Client: The target is the FAD assembly factor SdhE from Pseudomonadota: MYSEEDIRRLTWQSRRGMWELDLLFVPFMENHFRDQSVEDQDRFVKLLDCEDQELFLWFMQREKPADPDMERAVTVVLDCVRASKV
The starting nanobody, numbered sequentially along its chain, is: EVQLVESGGGLVQAGGSLRLSCAASGFTSNTFLDGWYRQAPGKQRVVVASISDGGSLRYPDSVKGRFTISRDNAKNTVYLQMNSLKPEDTAVYYCAKLLLETTGLSYHWGQGTQVTVSS

Predicted complex (target, then binder):
């Protein structure tokens, strides 16, 4: 289970220096992370360990993650961002 | 298909101002991010301003306080107000839209507009 201090720390880690990723990950941490299952929270935390260029290609759908947990994590982030725009 | 056209570039003296415009055509209601980028000769293209669909703004330290991005949704146009220009700001400026499509994120770019700041 993730505490509010954990969420603040993960939000700092979500700032990557690539603005496109920051604008996905920071709002996800602020607005959606708390509402995810523990399993999806763990997948997202693992996703944060990946390299920015790899992440960017996954979110652009130019590459598919080999790890199904990473594929799920990418999908969850995109679904949450789409739902926020509706 | 989204098309972006930049305008407003030109030659300006150091300390001067320019306002760039990025007019979009096509369906843009799924815009996730609007941005302005620049590329000086022999350098990488780098972001100088962005605005999210929610209105969040970001600027690198090199232009913070001098550049302002804004958006007019009725005109489907994004602006970059550039004040206190320096010779280091000389570059080709591009606008870009990052669209959130059903398959993921997709970038669309303008052709670029030259900004030259003389000392």
């Amino acid at each position: 289970m993730y505490s509010e201090e954990d969420i603040r720390r993960l939000t700092w880690q979500s700032r990557r220096g690539m603005w496109e990723l920051d604008l996905l990950f920071v709002p996800f941490m602020e607005n959606h992370f708390r509402d995810q299952s523990v399993e999806d929270q763990d997948r997202f935390v693992k996703l944060l360990d990946c390299e920015d260029q790899e992440l960017f290609l996954w979110f652009m759908q130019r590459e598919k993650p080999a790890d199904p947990d990473m594929e799920r994590a990418v999908t969850v982030v995109l679904d949450c961002v789409r739902a926020s725009k509706v | 298909e989204v098309q972006l056209v930049e305008s407003g570039g030109g030659l300006v003296q150091a300390g001067g101002s320019l306002r760039l415009s990025c007019a979009a055509s096509g369906f843009t209601s799924n815009t996730f991010l609007d941005g302005w980028y620049r590329q000086a000769p022999g350098k990488q293209r780098v972001v100088v301003a962005s605005i999210s669909d929610g209105g969040s703004l970001r600027y690198p330290d090199s232009v913070k306080g001098r550049f302002t991005i804004s958006r007019d949704n009725a005109k489907n146009t994004v602006y970059l107000q550039m004040n206190s220009l320096k010779p280091e700001d000389t570059a080709v400026y591009y606008c870009a839209k990052l669209l959130l499509e059903t398959t993921g994120l997709s970038y669309h770019w303008g052709q670029g507009t030259q900004v030259t700041v003389s000392s």

Consultant: Nothing here comes from an assay; the structures and all effects on binding are a model's predictions.

Client: Would the nanobody bind better or worse after Asp53Glu?

Consultant: Neither; predicted binding is similar. Asp53 in CDR2 forms a salt bridge with the target's Lys85, and the longer glutamate does the same. The starting design remains the current lead.

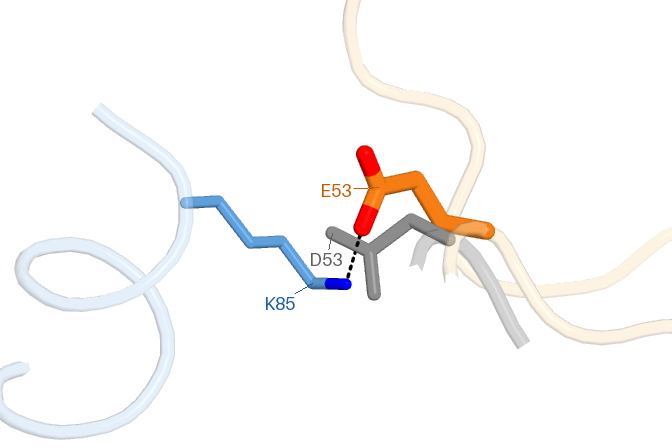
Asp53Glu beside target Lys85, with the old side chain gray, the new one orange and target residues blue. Throughout, dashed lines are the polar contacts of just the one model drawn; the text counts only contacts that most of the models share.

Client: Should Leu100Arg be avoided?

Consultant: Yes, predicted binding drops sharply. Leu100 in CDR3 rests against the target's Val81 and Arg82. The mutant cannot be placed reliably, so its contacts are unknown, but a positive charge plausibly suits neither the valine nor the arginine.

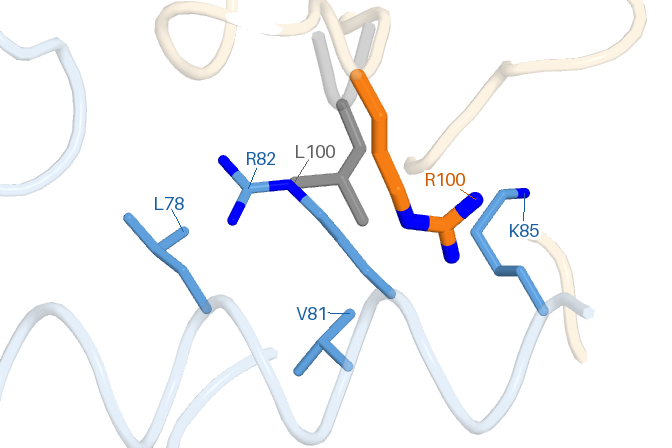
Leu100Arg laid onto the earlier design's pose, with target Leu78, Val81, Arg82 and Lys85.

Client: What does Leu100Glu do to the strength of the complex?

Consultant: It is predicted to weaken it greatly, and again the binding arrangement is uncertain. A negative charge might seem suited to the target's Arg82, but with both charges failing, the likelier need is leucine's nonpolar bulk. Leu100 stays.

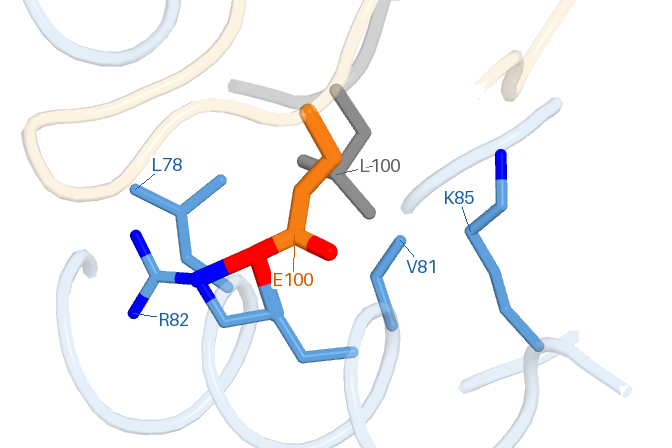
Leu100Glu with target Leu78, Val81, Arg82 and Lys85.

Client: Does the Ser29Gln mutant outperform the current lead at binding?

Consultant: No, they are expected to perform alike. Serine and glutamine at this CDR1 position both only graze the target's Lys85, so the extra length seems to add little.

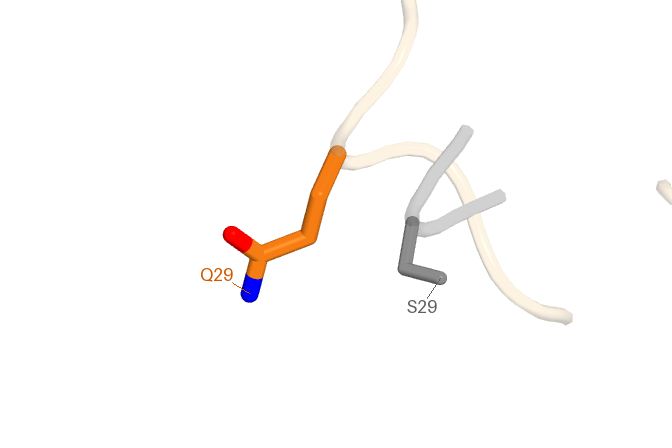
Ser29Gln, with no target residue close enough to be drawn.

Client: Does Asp53Met weaken binding?

Consultant: No, modelled binding looks unaffected. Methionine lies against the target's Lys85 in place of the salt bridge. Elsewhere, binder Leu98 gains contact with target Met60, and binder Thr103 a backbone hydrogen bond to target Gln61. These may compensate, or the bridge may contribute little. Asp53 stays.

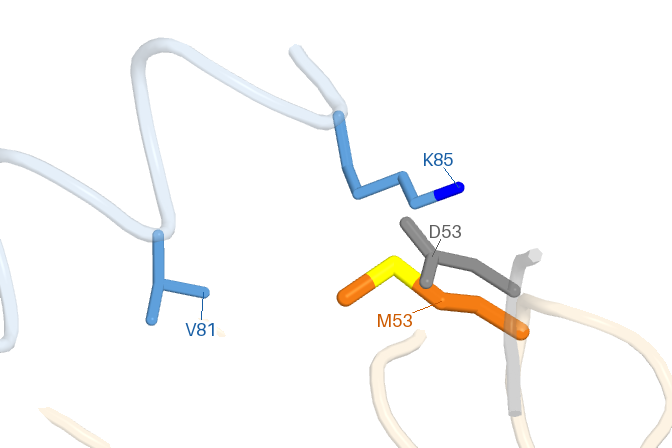
Asp53Met with target Val81 and Lys85.

Client: What's the binding verdict on Gly104Tyr?

Consultant: Favorable: stronger predicted binding. Gly104 in CDR3 only brushes the target's Phe59, Gln61, Leu78 and Arg82, whereas tyrosine settles against Gln61 in a target loop. The ring probably supplies contact surface that glycine lacks. This mutant becomes the current lead.

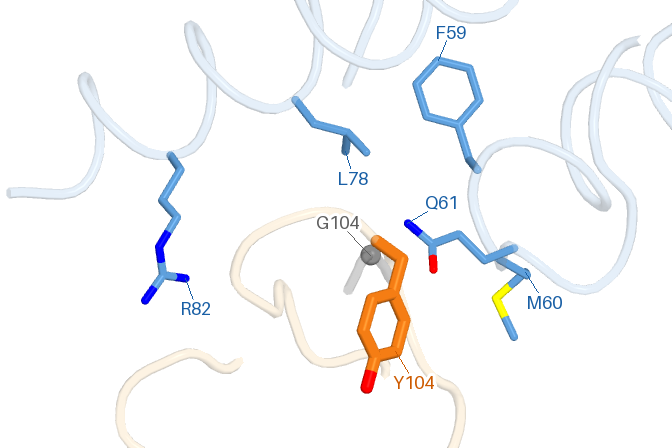
Gly104Tyr with target Phe59, Met60, Gln61, Leu78 and Arg82.

Client: Would binding be better or worse after Arg58Ile?

Consultant: Worse, by the prediction. Arg58 in CDR2 lies against the target's Trp19 and forms a salt bridge with its Asp22. Isoleucine keeps the tryptophan contact but cannot pair with the acid, which likely explains the loss. Arg58 stays.

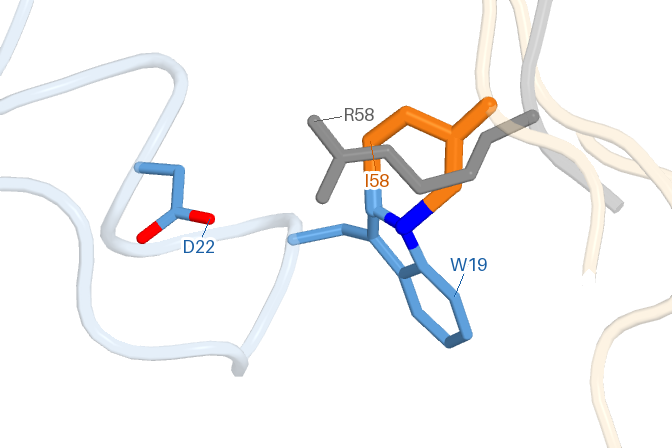
Arg58Ile with target Trp19 and Asp22.

Client: Should Thr103Ile be avoided?

Consultant: Yes, computed binding drops. In the current lead, Thr103 in CDR3 hydrogen-bonds to the target's Gln61 through both backbone and side chain. Isoleucine keeps the backbone bond but puts hydrocarbon against that polar residue, apparently a poor exchange for the hydroxyl.

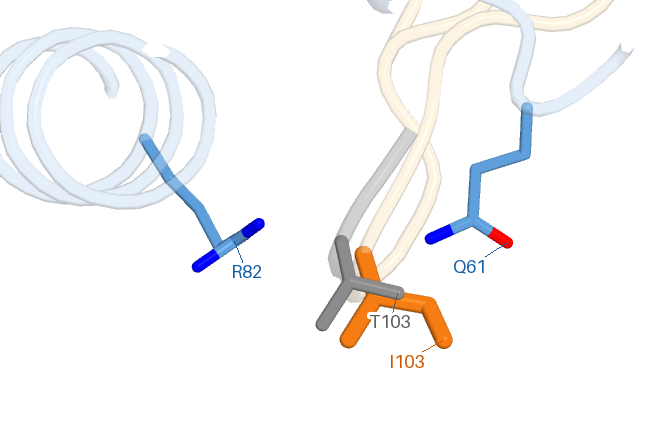
Thr103Ile with target Gln61 and Arg82.

Client: What does Leu105Ile do to the strength of the complex?

Consultant: Nothing notable is predicted. Leu105 in CDR3 nestles against the target's Leu24 and Leu78 and shares a backbone-to-backbone hydrogen bond with its Phe59. Isoleucine, similarly nonpolar, preserves all this and also reaches target Met60. The current lead keeps leucine.

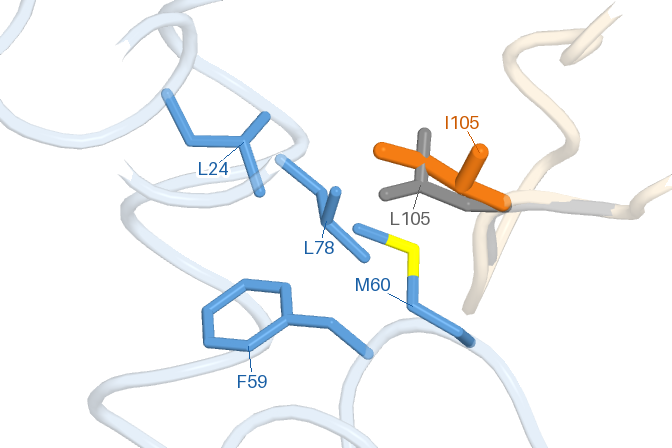
Leu105Ile with target Leu24, Phe59, Met60 and Leu78.

Client: Does the Phe32Met mutant outperform the current lead?

Consultant: Yes, it is predicted to bind better. Phe32 in CDR1 meets the target's Leu23, Leu24 and Val81; methionine keeps only the leucines. Binder Thr31 also loses its backbone hydrogen bond to target Lys85, and binder Ser52 its contact with target Leu23. A flexible chain may fit the leucines more comfortably, but the contacts don't explain the gain. Met32 is carried forward.

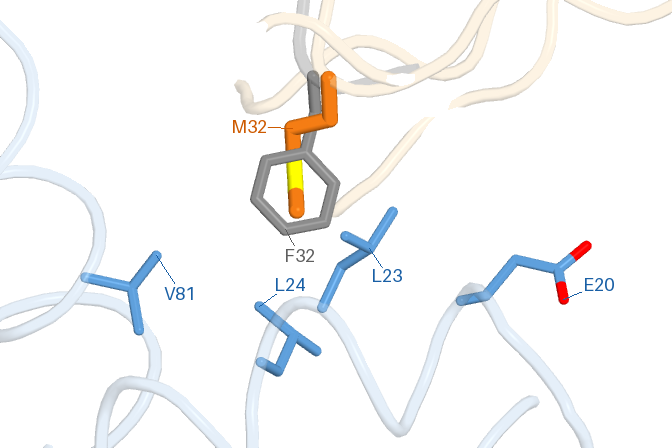
Phe32Met with target Glu20, Leu23, Leu24 and Val81.

Client: Does Leu100Thr weaken binding?

Consultant: Yes, the predicted loss is large. Leu100 now touches the target's Val81, Arg82 and Lys85, while threonine reaches only Arg82. Binder Ser56 and Tyr107 lose contact with target Trp19 and Phe56 respectively, and binder Thr103 loses its backbone bond to target Gln61. Together with the charged replacements, this suggests that a sizeable nonpolar side chain here steadies the wider interface.

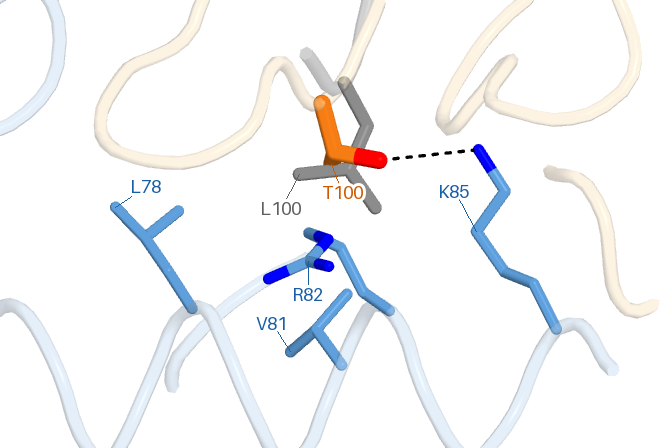
Leu100Thr with target Leu78, Val81, Arg82 and Lys85.

Client: What's the binding verdict on Ser50Arg?

Consultant: Favorable: binding is expected to strengthen. Ser50 in CDR2 touches the target's Trp19. Arginine retains that contact and adds a salt bridge to neighboring Glu20 on the same helix, the probable source of the gain. Arg50 joins the current lead.

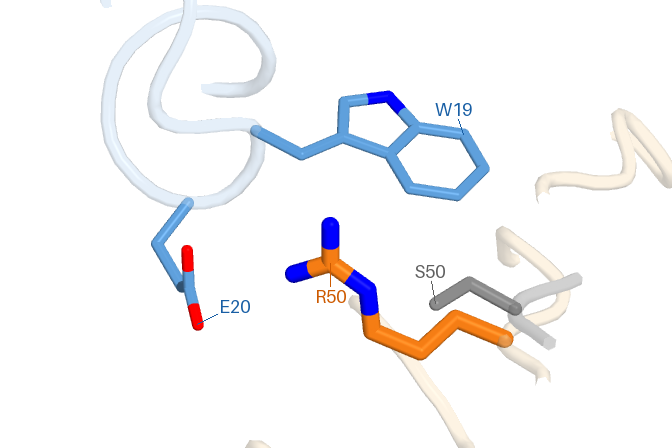
Ser50Arg with target Trp19 and Glu20.

Client: Would the nanobody bind better or worse after Asn30Ser?

Consultant: Neither, according to the model. Both small polar residues sit against the target's Lys85 from CDR1, so the amide seems dispensable. The current lead is unchanged.

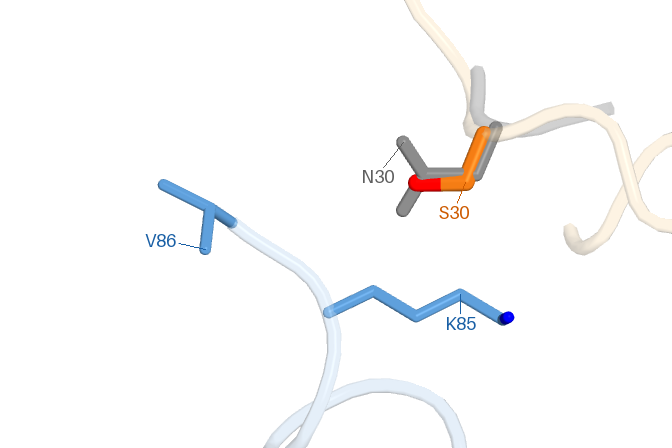
Asn30Ser with target Lys85 and Val86.

Client: Should Thr103Gln be avoided?

Consultant: Not necessarily; it's predicted to be neutral. Glutamine keeps the backbone bond to the target's Gln61 and loses the side-chain one, just as isoleucine does. Losing that bond therefore seems insufficient to explain isoleucine's penalty. Polarity may matter more, although the two replacements sit in different leads. Thr103 stays.

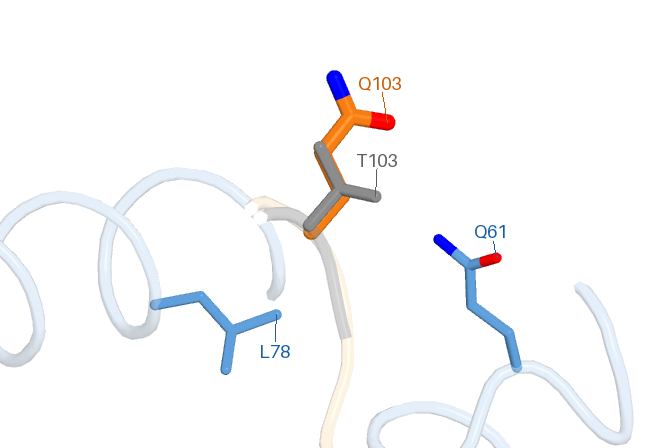
Thr103Gln with target Gln61 and Leu78.

Client: What does Thr31Trp do to the strength of the complex?

Consultant: Nothing notable in the prediction. Thr31 in CDR1 now scarcely reaches the target's Lys85. With tryptophan the backbone hydrogen bond to that lysine returns, but binder Leu100 loses contact with it, so the effects may cancel. Thr31 stays.

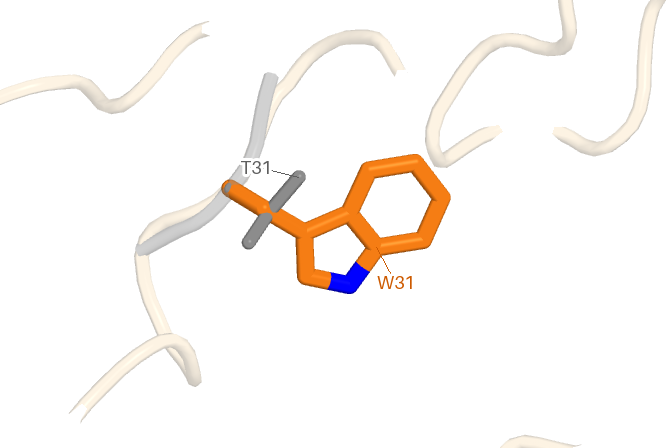
Thr31Trp, with no target residue near enough to be shown.

Client: Does Leu105Ile, made in the current lead, outperform that lead?

Consultant: Yes, this time it is predicted to bind better, and it is kept. Leucine here contacts the target's Leu24, Phe59 and Leu78. Isoleucine gives up Leu78, gains Phe56 and Met60, and preserves the backbone bond to Phe59. Met32 and Arg50 are new since the neutral result and may help its branched shape fit this nonpolar patch, though neither can be singled out.

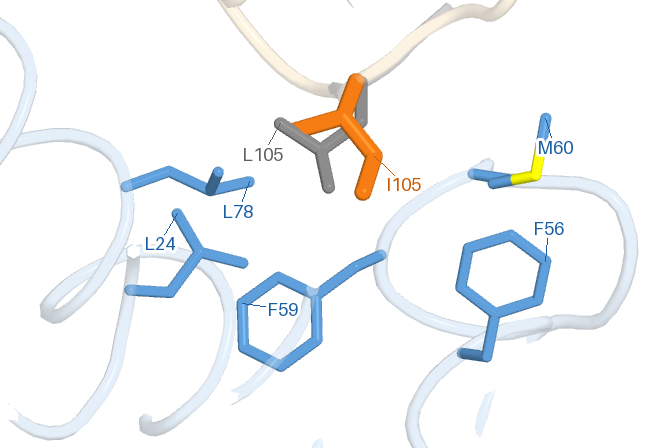
Leu105Ile with target Leu24, Phe56, Phe59, Met60 and Leu78.

Client: Which design is best overall?

Consultant: Phe32Met + Ser50Arg + Gly104Tyr + Leu105Ile, which has a confidently modelled interface and is predicted to bind far better than the start. Its sequence is: EVQLVESGGGLVQAGGSLRLSCAASGFTSNTMLDGWYRQAPGKQRVVVARISDGGSLRYPDSVKGRFTISRDNAKNTVYLQMNSLKPEDTAVYYCAKLLLETTYISYHWGQGTQVTVSS

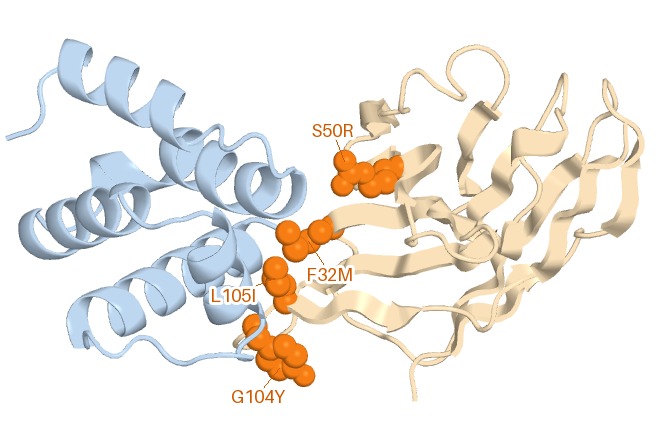
The final complex, with the target pale blue, the binder pale orange and side chains that differ from the start as orange spheres.

Client: What does this target want from a binder?

Consultant: The predictions favor nonpolar side chains against its helices: binder Leu100 on target Val81 and Arg82, binder Met32 on target Leu23 and Leu24, and, in this combination, binder Ile105 among target Leu24, Phe56, Phe59 and Met60. They also favor binder Tyr104 against target Gln61, and binder Arg50 touching target Trp19 while pairing with Glu20. Arginine beats isoleucine at binder position 58, although its salt bridge to target Asp22 is absent from the final model.

Binder positions 29, 30, 31 and 53, around target Lys85, tolerate the replacements tried without clear benefit. The predictions disfavor isoleucine in place of a polar residue at binder position 103 and, above all, a charged or small polar side chain in place of Leu100.